# Designing a minibinder for an exposed strand of a putative dioxygenase

The binder covers a mostly charged patch on a putative ring-cleaving dioxygenase from Gammaproteobacteria. The patch consists of an exposed strand running glutamate, arginine, glutamate, the proline-containing loop that follows it, and an arginine on another strand. The structures and outcomes here are computed rather than measured, so every effect on binding is a prediction.

Target sequence: MFKVTGIDHIVLRTSKLEQMLHFYRGILGCEIERETPANTGLIQLRAGSALIDIVTVDSKLGRMGGGPPTNKDNNLDHFCLQLKSISEEAIKQHLESHGIEAGSFSERYGAQGFGQSIYIQDPEGNTVELRSEQ

Starting binder, 89 residues: RGLLTIEEALRAVEENPEVRVIIYVYELGEEEPEPYRLSGERARRVLLRLRETLTRGELRAVYIAIMGDMSEFEAAAEVQAAFEELKRR

Computed backbone of the complex, before any changes:
Amino acid sequence: MFKVTGIDHIVLRTSKLEQMLHFYRGILGCEIERETPANTGLIQLRAGSALIDIVTVDSKLGRMGGGPPTNKDNNLDHFCLQLKSISEEAIKQHLESHGIEAGSFSERYGAQGFGQSIYIQDPEGNTVELRSEQ
Amino acid sequence: RGLLTIEEALRAVEENPEVRVIIYVYELGEEEPEPYRLSGERARRVLLRLRETLTRGELRAVYIAIMGDMSEFEAAAEVQAAFEELKRR
Repeated sequence: MFKVTGIDHIVLRTSKLEQMLHFYRGILGCEIERETPANTGLIQLRAGSALIDIVTVDSKLGRMGGGPPTNKDNNLDHFCLQLKSISEEAIKQHLESHGIEAGSFSERYGAQGFGQSIYIQDPEGNTVELRSEQ
Repeated sequence: RGLLTIEEALRAVEENPEVRVIIYVYELGEEEPEPYRLSGERARRVLLRLRETLTRGELRAVYIAIMGDMSEFEAAAEVQAAFEELKRR
């Protein structure tokens, strides 16, 4: 029997590389861990125990996934990032200081149990949920 | 200069897990490096693997700098110069 211990990485395709890097690296603090040549098209960002991979759609790797992403009829509804312990007010303040529109906090069940979380959107229209590590 | 050998980089990350290194890996047949930015155990594991792979002749080159000792722009320039010199030999 396999035993899954976590999500190793996710892969986001984009036609808006610089905006995506600003969002995940600049605003959310996911530092670039690995880069490949632009023609290969993969940049890997550190998200705790996992990676967020960003692949450009017009690169070697990205062309395998077809055209540019859209923000409708998506199979992936959202994903959630855990933040090192931080208050709801500090989260809202940080997002607002970077011009990110955010909804309201609501109690949701996640991998650490019930807790408050909030939804934001990345430049490609992916919904990203944020919650504080308890 | 500011570039480290793999052994120097291993010693640095083992002595202080907070040290971050940037590792430029040149694969066989490649002219552009794949940089890695790592610290702690992840840095140690990658460096050990690279040492083995380089010893077996399965990489063109590996160059390392401590992040903070020089800027990434300075490190990239030093690495490019070292790689160009390697190609001339």

The binder's second strand lies alongside the target strand, with backbone hydrogen bonds from binder Pro35 to target Glu35 and from binder Arg37 to target Glu33. A binder loop and the second helix add contacts at either end. Each candidate is made from, and compared with, the best design so far, called the parent sequence.

## The pairing strand and its surroundings

What does Arg20Tyr do to a binder loop whose arginine only grazes target Glu31?

Prediction: The candidate ranks lower, and Arg20 stays. No reliable bound arrangement emerges, so the tyrosine's contacts are unknown. The arginine may offer a loose attraction to the acidic target residue that a neutral ring cannot supply.

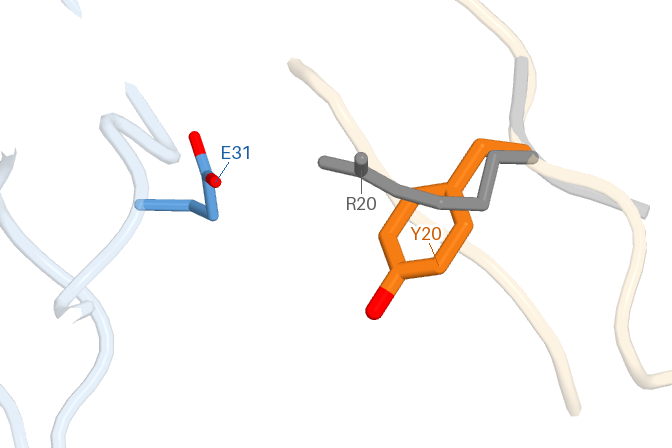
Arg20Tyr is overlaid on the parent's pose near target Glu31, with the old side chain gray, the new one orange and the target blue. In every panel, a dashed line is a polar contact in that particular model; the discussion ignores those that don't recur across predictions.

Binder Glu34, on the pairing strand, forms a salt bridge with target Arg34, while binder Thr55, in the second helix, has no stable target contact. How do Glu34Asn and Thr55Glu fare together?

Prediction: The pair ranks higher and becomes the parent sequence. Asn34 gives up the salt bridge and lightly brushes target Glu35, Thr36 and Pro37, while Glu55 finds no lasting partner. Removing a negative charge near target Glu35 may help, but neither replacement can be credited alone.

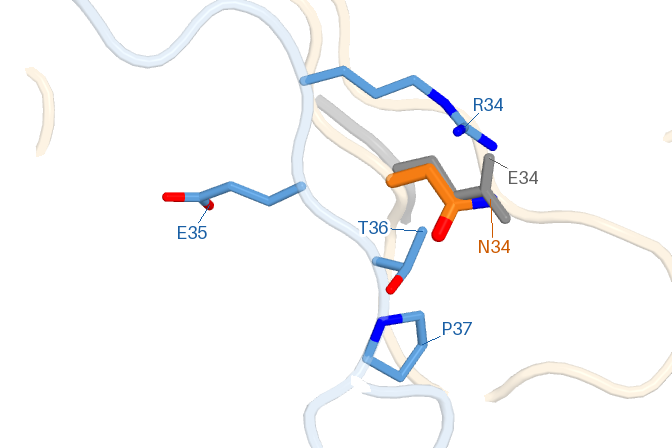
Glu34Asn is shown with target Arg34, Glu35, Thr36 and Pro37.

Binder Tyr36, also on the pairing strand, rests against target Arg34 and hydrogen-bonds to it. What follows from Tyr36Gln?

Prediction: It ranks far lower, with no dependable placement on the target. Glutamine can form hydrogen bonds, but it lacks tyrosine's reach and broad ring, which probably suit the long, flat-ended arginine side chain.

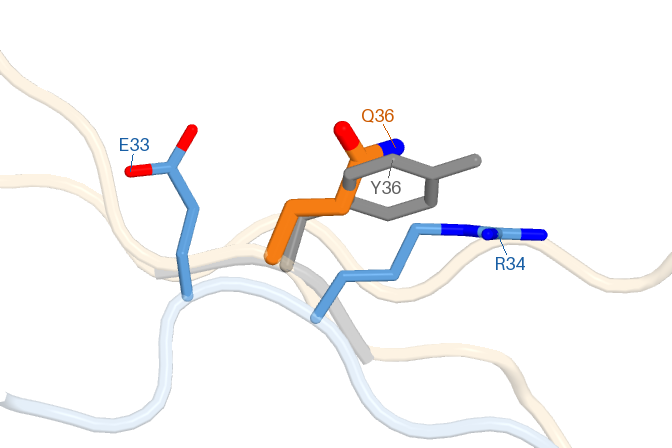
Tyr36Gln appears beside target Glu33 and Arg34.

In a binder loop, Glu32 lies against target Pro37, and nearby Asn34 skims target Glu35, Thr36 and Pro37. What is the effect of Glu32Lys with Asn34Asp?

Prediction: This candidate ranks far below the parent sequence, and its position on the target is uncertain. Aspartate returns a negative charge to the vicinity of target Glu35, while lysine reverses the charge at the loop position. Either or both could be responsible.

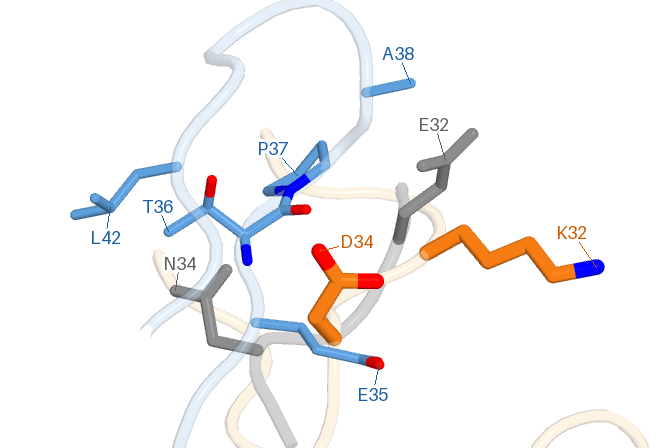
Asn34Asp and Glu32Lys are overlaid on the parent's pose, with target Glu35, Thr36, Pro37, Ala38 and Leu42.

## Around the target's arginines and proline

Binder Arg42, in the second helix, presses against target Arg46 despite their shared charge, and binder loop residue Glu30 just reaches target Pro37. How does Glu30Ala with Arg42Tyr compare?

Prediction: It ranks much lower and yields no trustworthy complex. Removing a like-charge pair might seem helpful, but arginines can stack their flat ends, and tyrosine may not reproduce that fit. The loop replacement could also contribute.

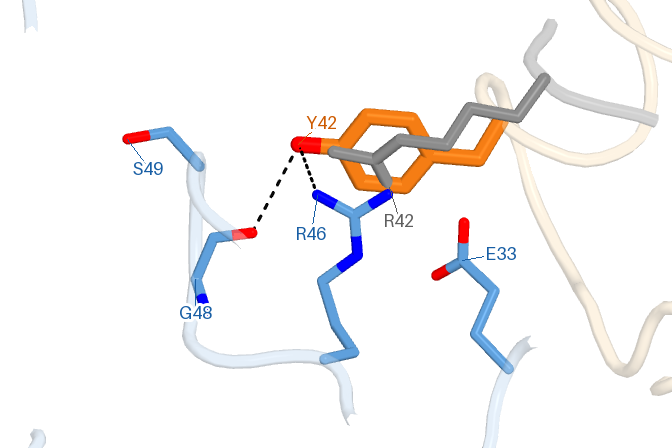
Arg42Tyr is drawn with target Glu33, Arg46, Gly48 and Ser49.

What if Arg42Tyr, at the contact with target Arg46, comes with Glu30Leu, putting a larger nonpolar side chain where glutamate grazes target Pro37?

Prediction: Again the candidate ranks far lower, without a well-defined bound position. Alanine and leucine accompany similar losses, which casts suspicion on the shared tyrosine, although both candidates also lose Glu30.

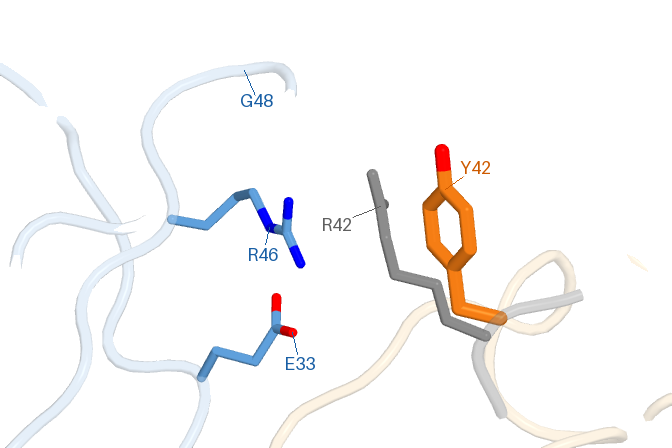
Arg42Tyr is superimposed on the parent's pose near target Glu33, Arg46 and Gly48.

Glu30Arg reverses the binder's charge at the fringe of target Pro37, and Tyr36Phe removes the hydroxyl from the residue that leans on and hydrogen-bonds to target Arg34. Where does this pair rank?

Prediction: Far lower, and its contacts cannot be read with confidence. Phenylalanine keeps the ring, so the loss would fit a need for tyrosine's hydroxyl. The simultaneous charge reversal leaves that inference open.

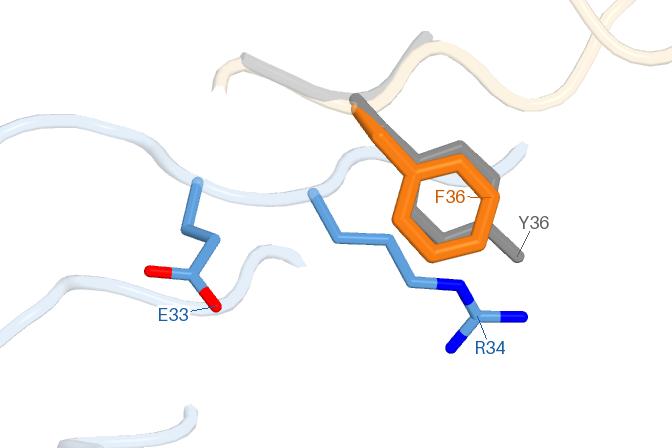
Tyr36Phe is shown next to target Glu33 and Arg34.

Binder Asn34 makes only glancing contact with target Glu35, Thr36 and Pro37. What does the bulkier Asn34Phe do on this strand?

Prediction: The ranking is about level, so the parent sequence keeps Asn34. Phenylalanine sits more fully against all three target residues, but binder Tyr36 loses its hydrogen bond to target Arg34, and binder Arg37 loses its contact with target Ile32. The gains and losses may cancel.

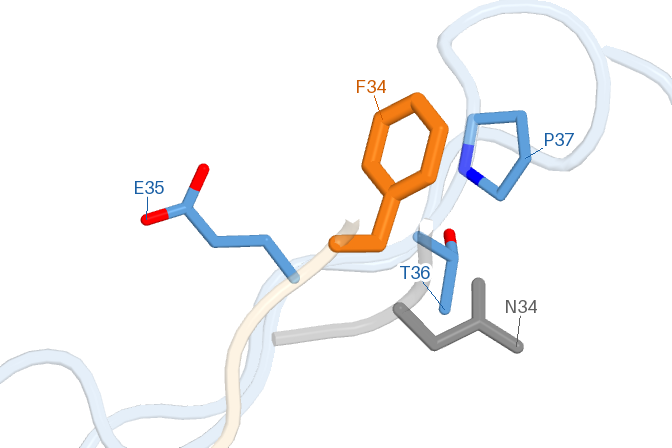
Asn34Phe is pictured with target Glu35, Thr36 and Pro37.

How does Arg42Trp fare alone, replacing the binder helix arginine that lies against target Arg46?

Prediction: Tryptophan ranks far lower, and no convincing complex is modelled. This time the loss belongs to position 42 alone. A large, rigid ring probably fits poorly where a flexible arginine sits, in keeping with the tyrosine candidates.

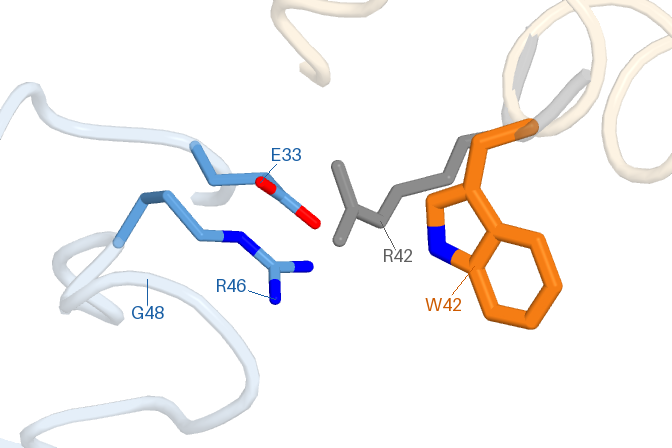
Arg42Trp is laid onto the parent's pose beside target Glu33, Arg46 and Gly48.

## The second helix and the flanking loop

Binder Thr53 sits in the second helix and has no persistent contact with the target. What comes of Thr53Arg?

Prediction: The candidate ranks higher, and Arg53 joins Asn34 and Glu55 in the parent sequence. The arginine makes no stable target contact either, so the contacts do not explain the gain. An effect on the helix or on overall charge is possible.

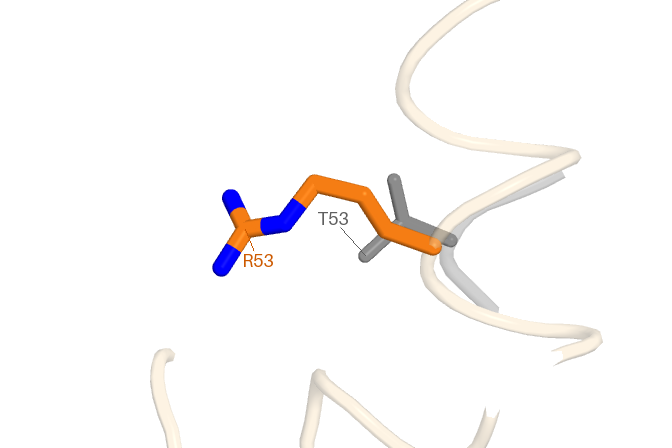
Thr53Arg is shown with no target residue close enough to be drawn.

Binder Glu32 rests on target Pro37. What happens when Glu32Phe puts an aromatic ring in this loop?

Prediction: The design ranks much lower. Although aromatic rings often pack well against proline, Phe32 holds no consistent contact with the target. Glutamate may better support the local loop shape or charge balance, which would also fit the earlier candidate containing Glu32Lys.

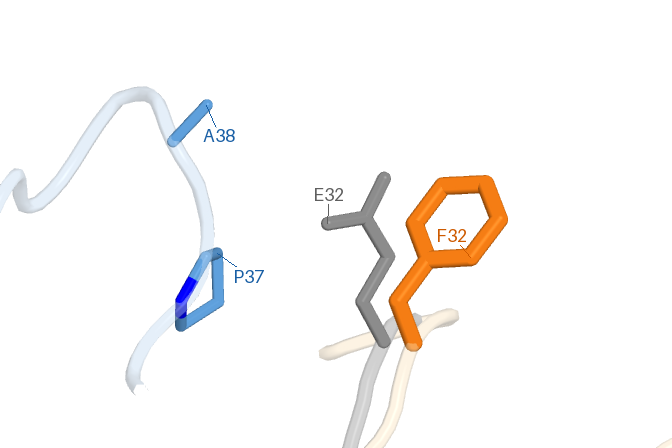
Glu32Phe appears with target Pro37 and Ala38.

## The middle of the strand pairing

Binder Arg37 touches target Ile32, shares a backbone hydrogen bond with target Glu33 and forms a salt bridge with target Glu35. What results from Arg37Leu together with Tyr36Gln, which replaces the binder's ring and hydrogen bond at target Arg34?

Prediction: The combination ranks far lower and has no reliable binding geometry. Leucine cannot form the salt bridge, but Tyr36Gln already causes a large loss alone, so this candidate says little about leucine itself.

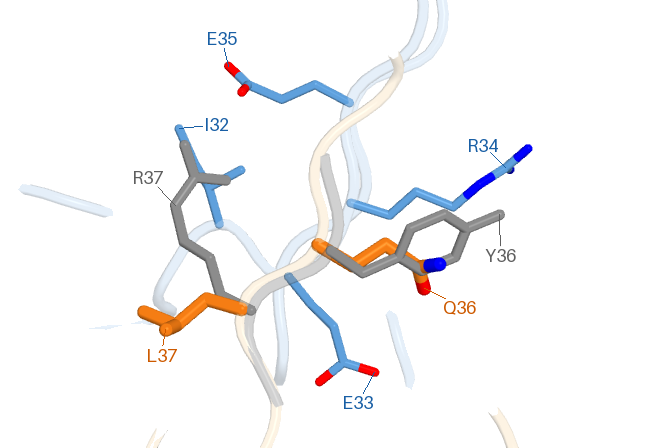
Arg37Leu and Tyr36Gln are overlaid on the parent's pose along target Ile32, Glu33, Arg34 and Glu35.

Arg37Lys keeps a positive charge on the binder residue that meets target Ile32, Glu33 and Glu35. How does it compare?

Prediction: Lysine ranks far lower, leaving the binder's placement in doubt. Charge alone seems insufficient. Arginine's longer reach and flat, branched tip probably let it pair with target Glu35 while also lying against target Ile32.

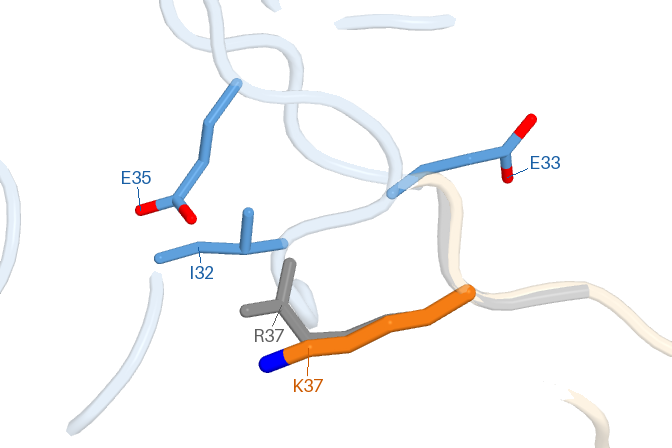
Arg37Lys is drawn beside target Ile32, Glu33 and Glu35.

What about Arg37Pro, at the same binder residue, whose backbone bonds to target Glu33 as its side chain pairs with target Glu35?

Prediction: This too ranks much lower, with no credible bound arrangement. Proline has neither a positive charge nor a backbone amide hydrogen, so it may disrupt the strand pairing as well as forfeit arginine's side-chain contacts.

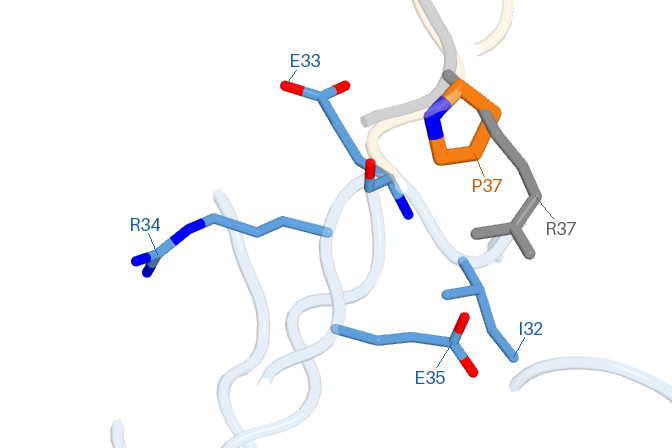
Arg37Pro is superimposed on the parent's pose with target Ile32, Glu33, Arg34 and Glu35.

Binder Arg42, just beyond the strand, lies against the equally positive target Arg46. What does reversing its charge with Arg42Glu do?

Prediction: It ranks far lower. A salt bridge looks possible on paper, but no dependable complex emerges to support one. Target Glu33 is also nearby and may repel glutamate. Together with the aromatic replacements, this suggests that arginine's shape and charge suit the wider site.

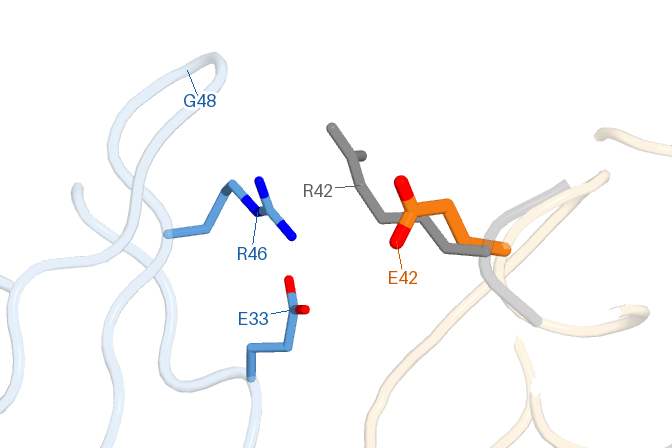
Arg42Glu is shown among target Glu33, Arg46 and Gly48.

Binder Pro35, within the pairing strand, sits against target Glu35 and shares a backbone hydrogen bond with it. How does Pro35Ile fare?

Prediction: The candidate ranks far higher and becomes the parent sequence. Ile35 keeps the backbone hydrogen bond but loses the packing against target Glu35, so added contact does not explain the gain. Isoleucine favors strands, whereas proline tends to distort them, and a more regular strand may present its neighbors better.

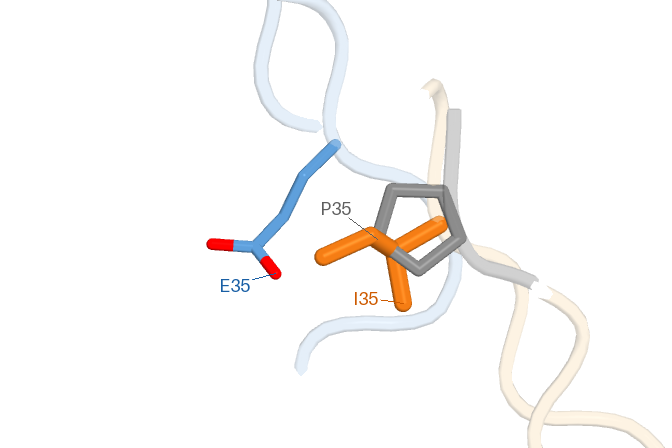
Pro35Ile is pictured with target Glu35.

## The whole interface

The best design overall carries Glu34Asn, Pro35Ile, Thr53Arg and Thr55Glu. It ranks far higher than the starting binder, and its interface is predicted with confidence.

Final sequence: RGLLTIEEALRAVEENPEVRVIIYVYELGEEEPNIYRLSGERARRVLLRLRERLERGELRAVYIAIMGDMSEFEAAAEVQAAFEELKRR

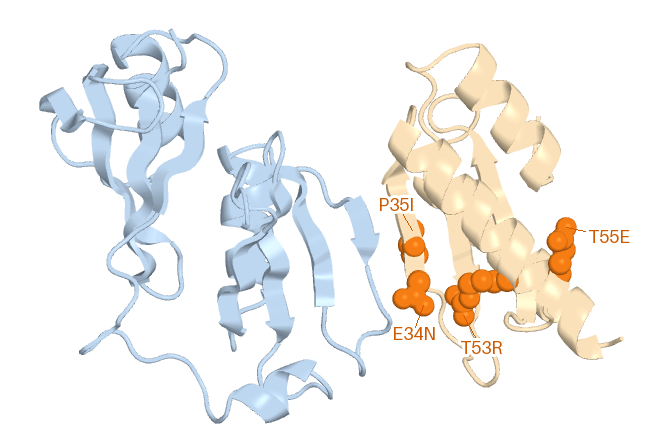
The final complex shows the target in pale blue and the binder in pale orange, with side chains that differ from the start as orange spheres.

The predictions favor a binder strand that pairs with the backbone of target Glu33 and Glu35, with strand-forming isoleucine rather than proline at binder position 35. Along that strand they favor Tyr36, offering a ring and a hydrogen bond to target Arg34, and Arg37, reaching target Ile32 and Glu35. Binder Leu38 covers target Glu33, though no candidate tests it. At the flanks, the preferred residues are binder Glu32 against target Pro37 and binder Arg42 against target Arg46.

Binder position 34 accepts either neutral residue tried, asparagine or phenylalanine. Arginine is favored at binder positions 20 and 53 despite little or no direct contact. The replacements to avoid are glutamine at 36, lysine or proline at 37, phenylalanine at 32, and bulky aromatic or acidic side chains at 42. On this surface, predicted binding appears to depend on strand geometry and side-chain shape as well as on matching charges.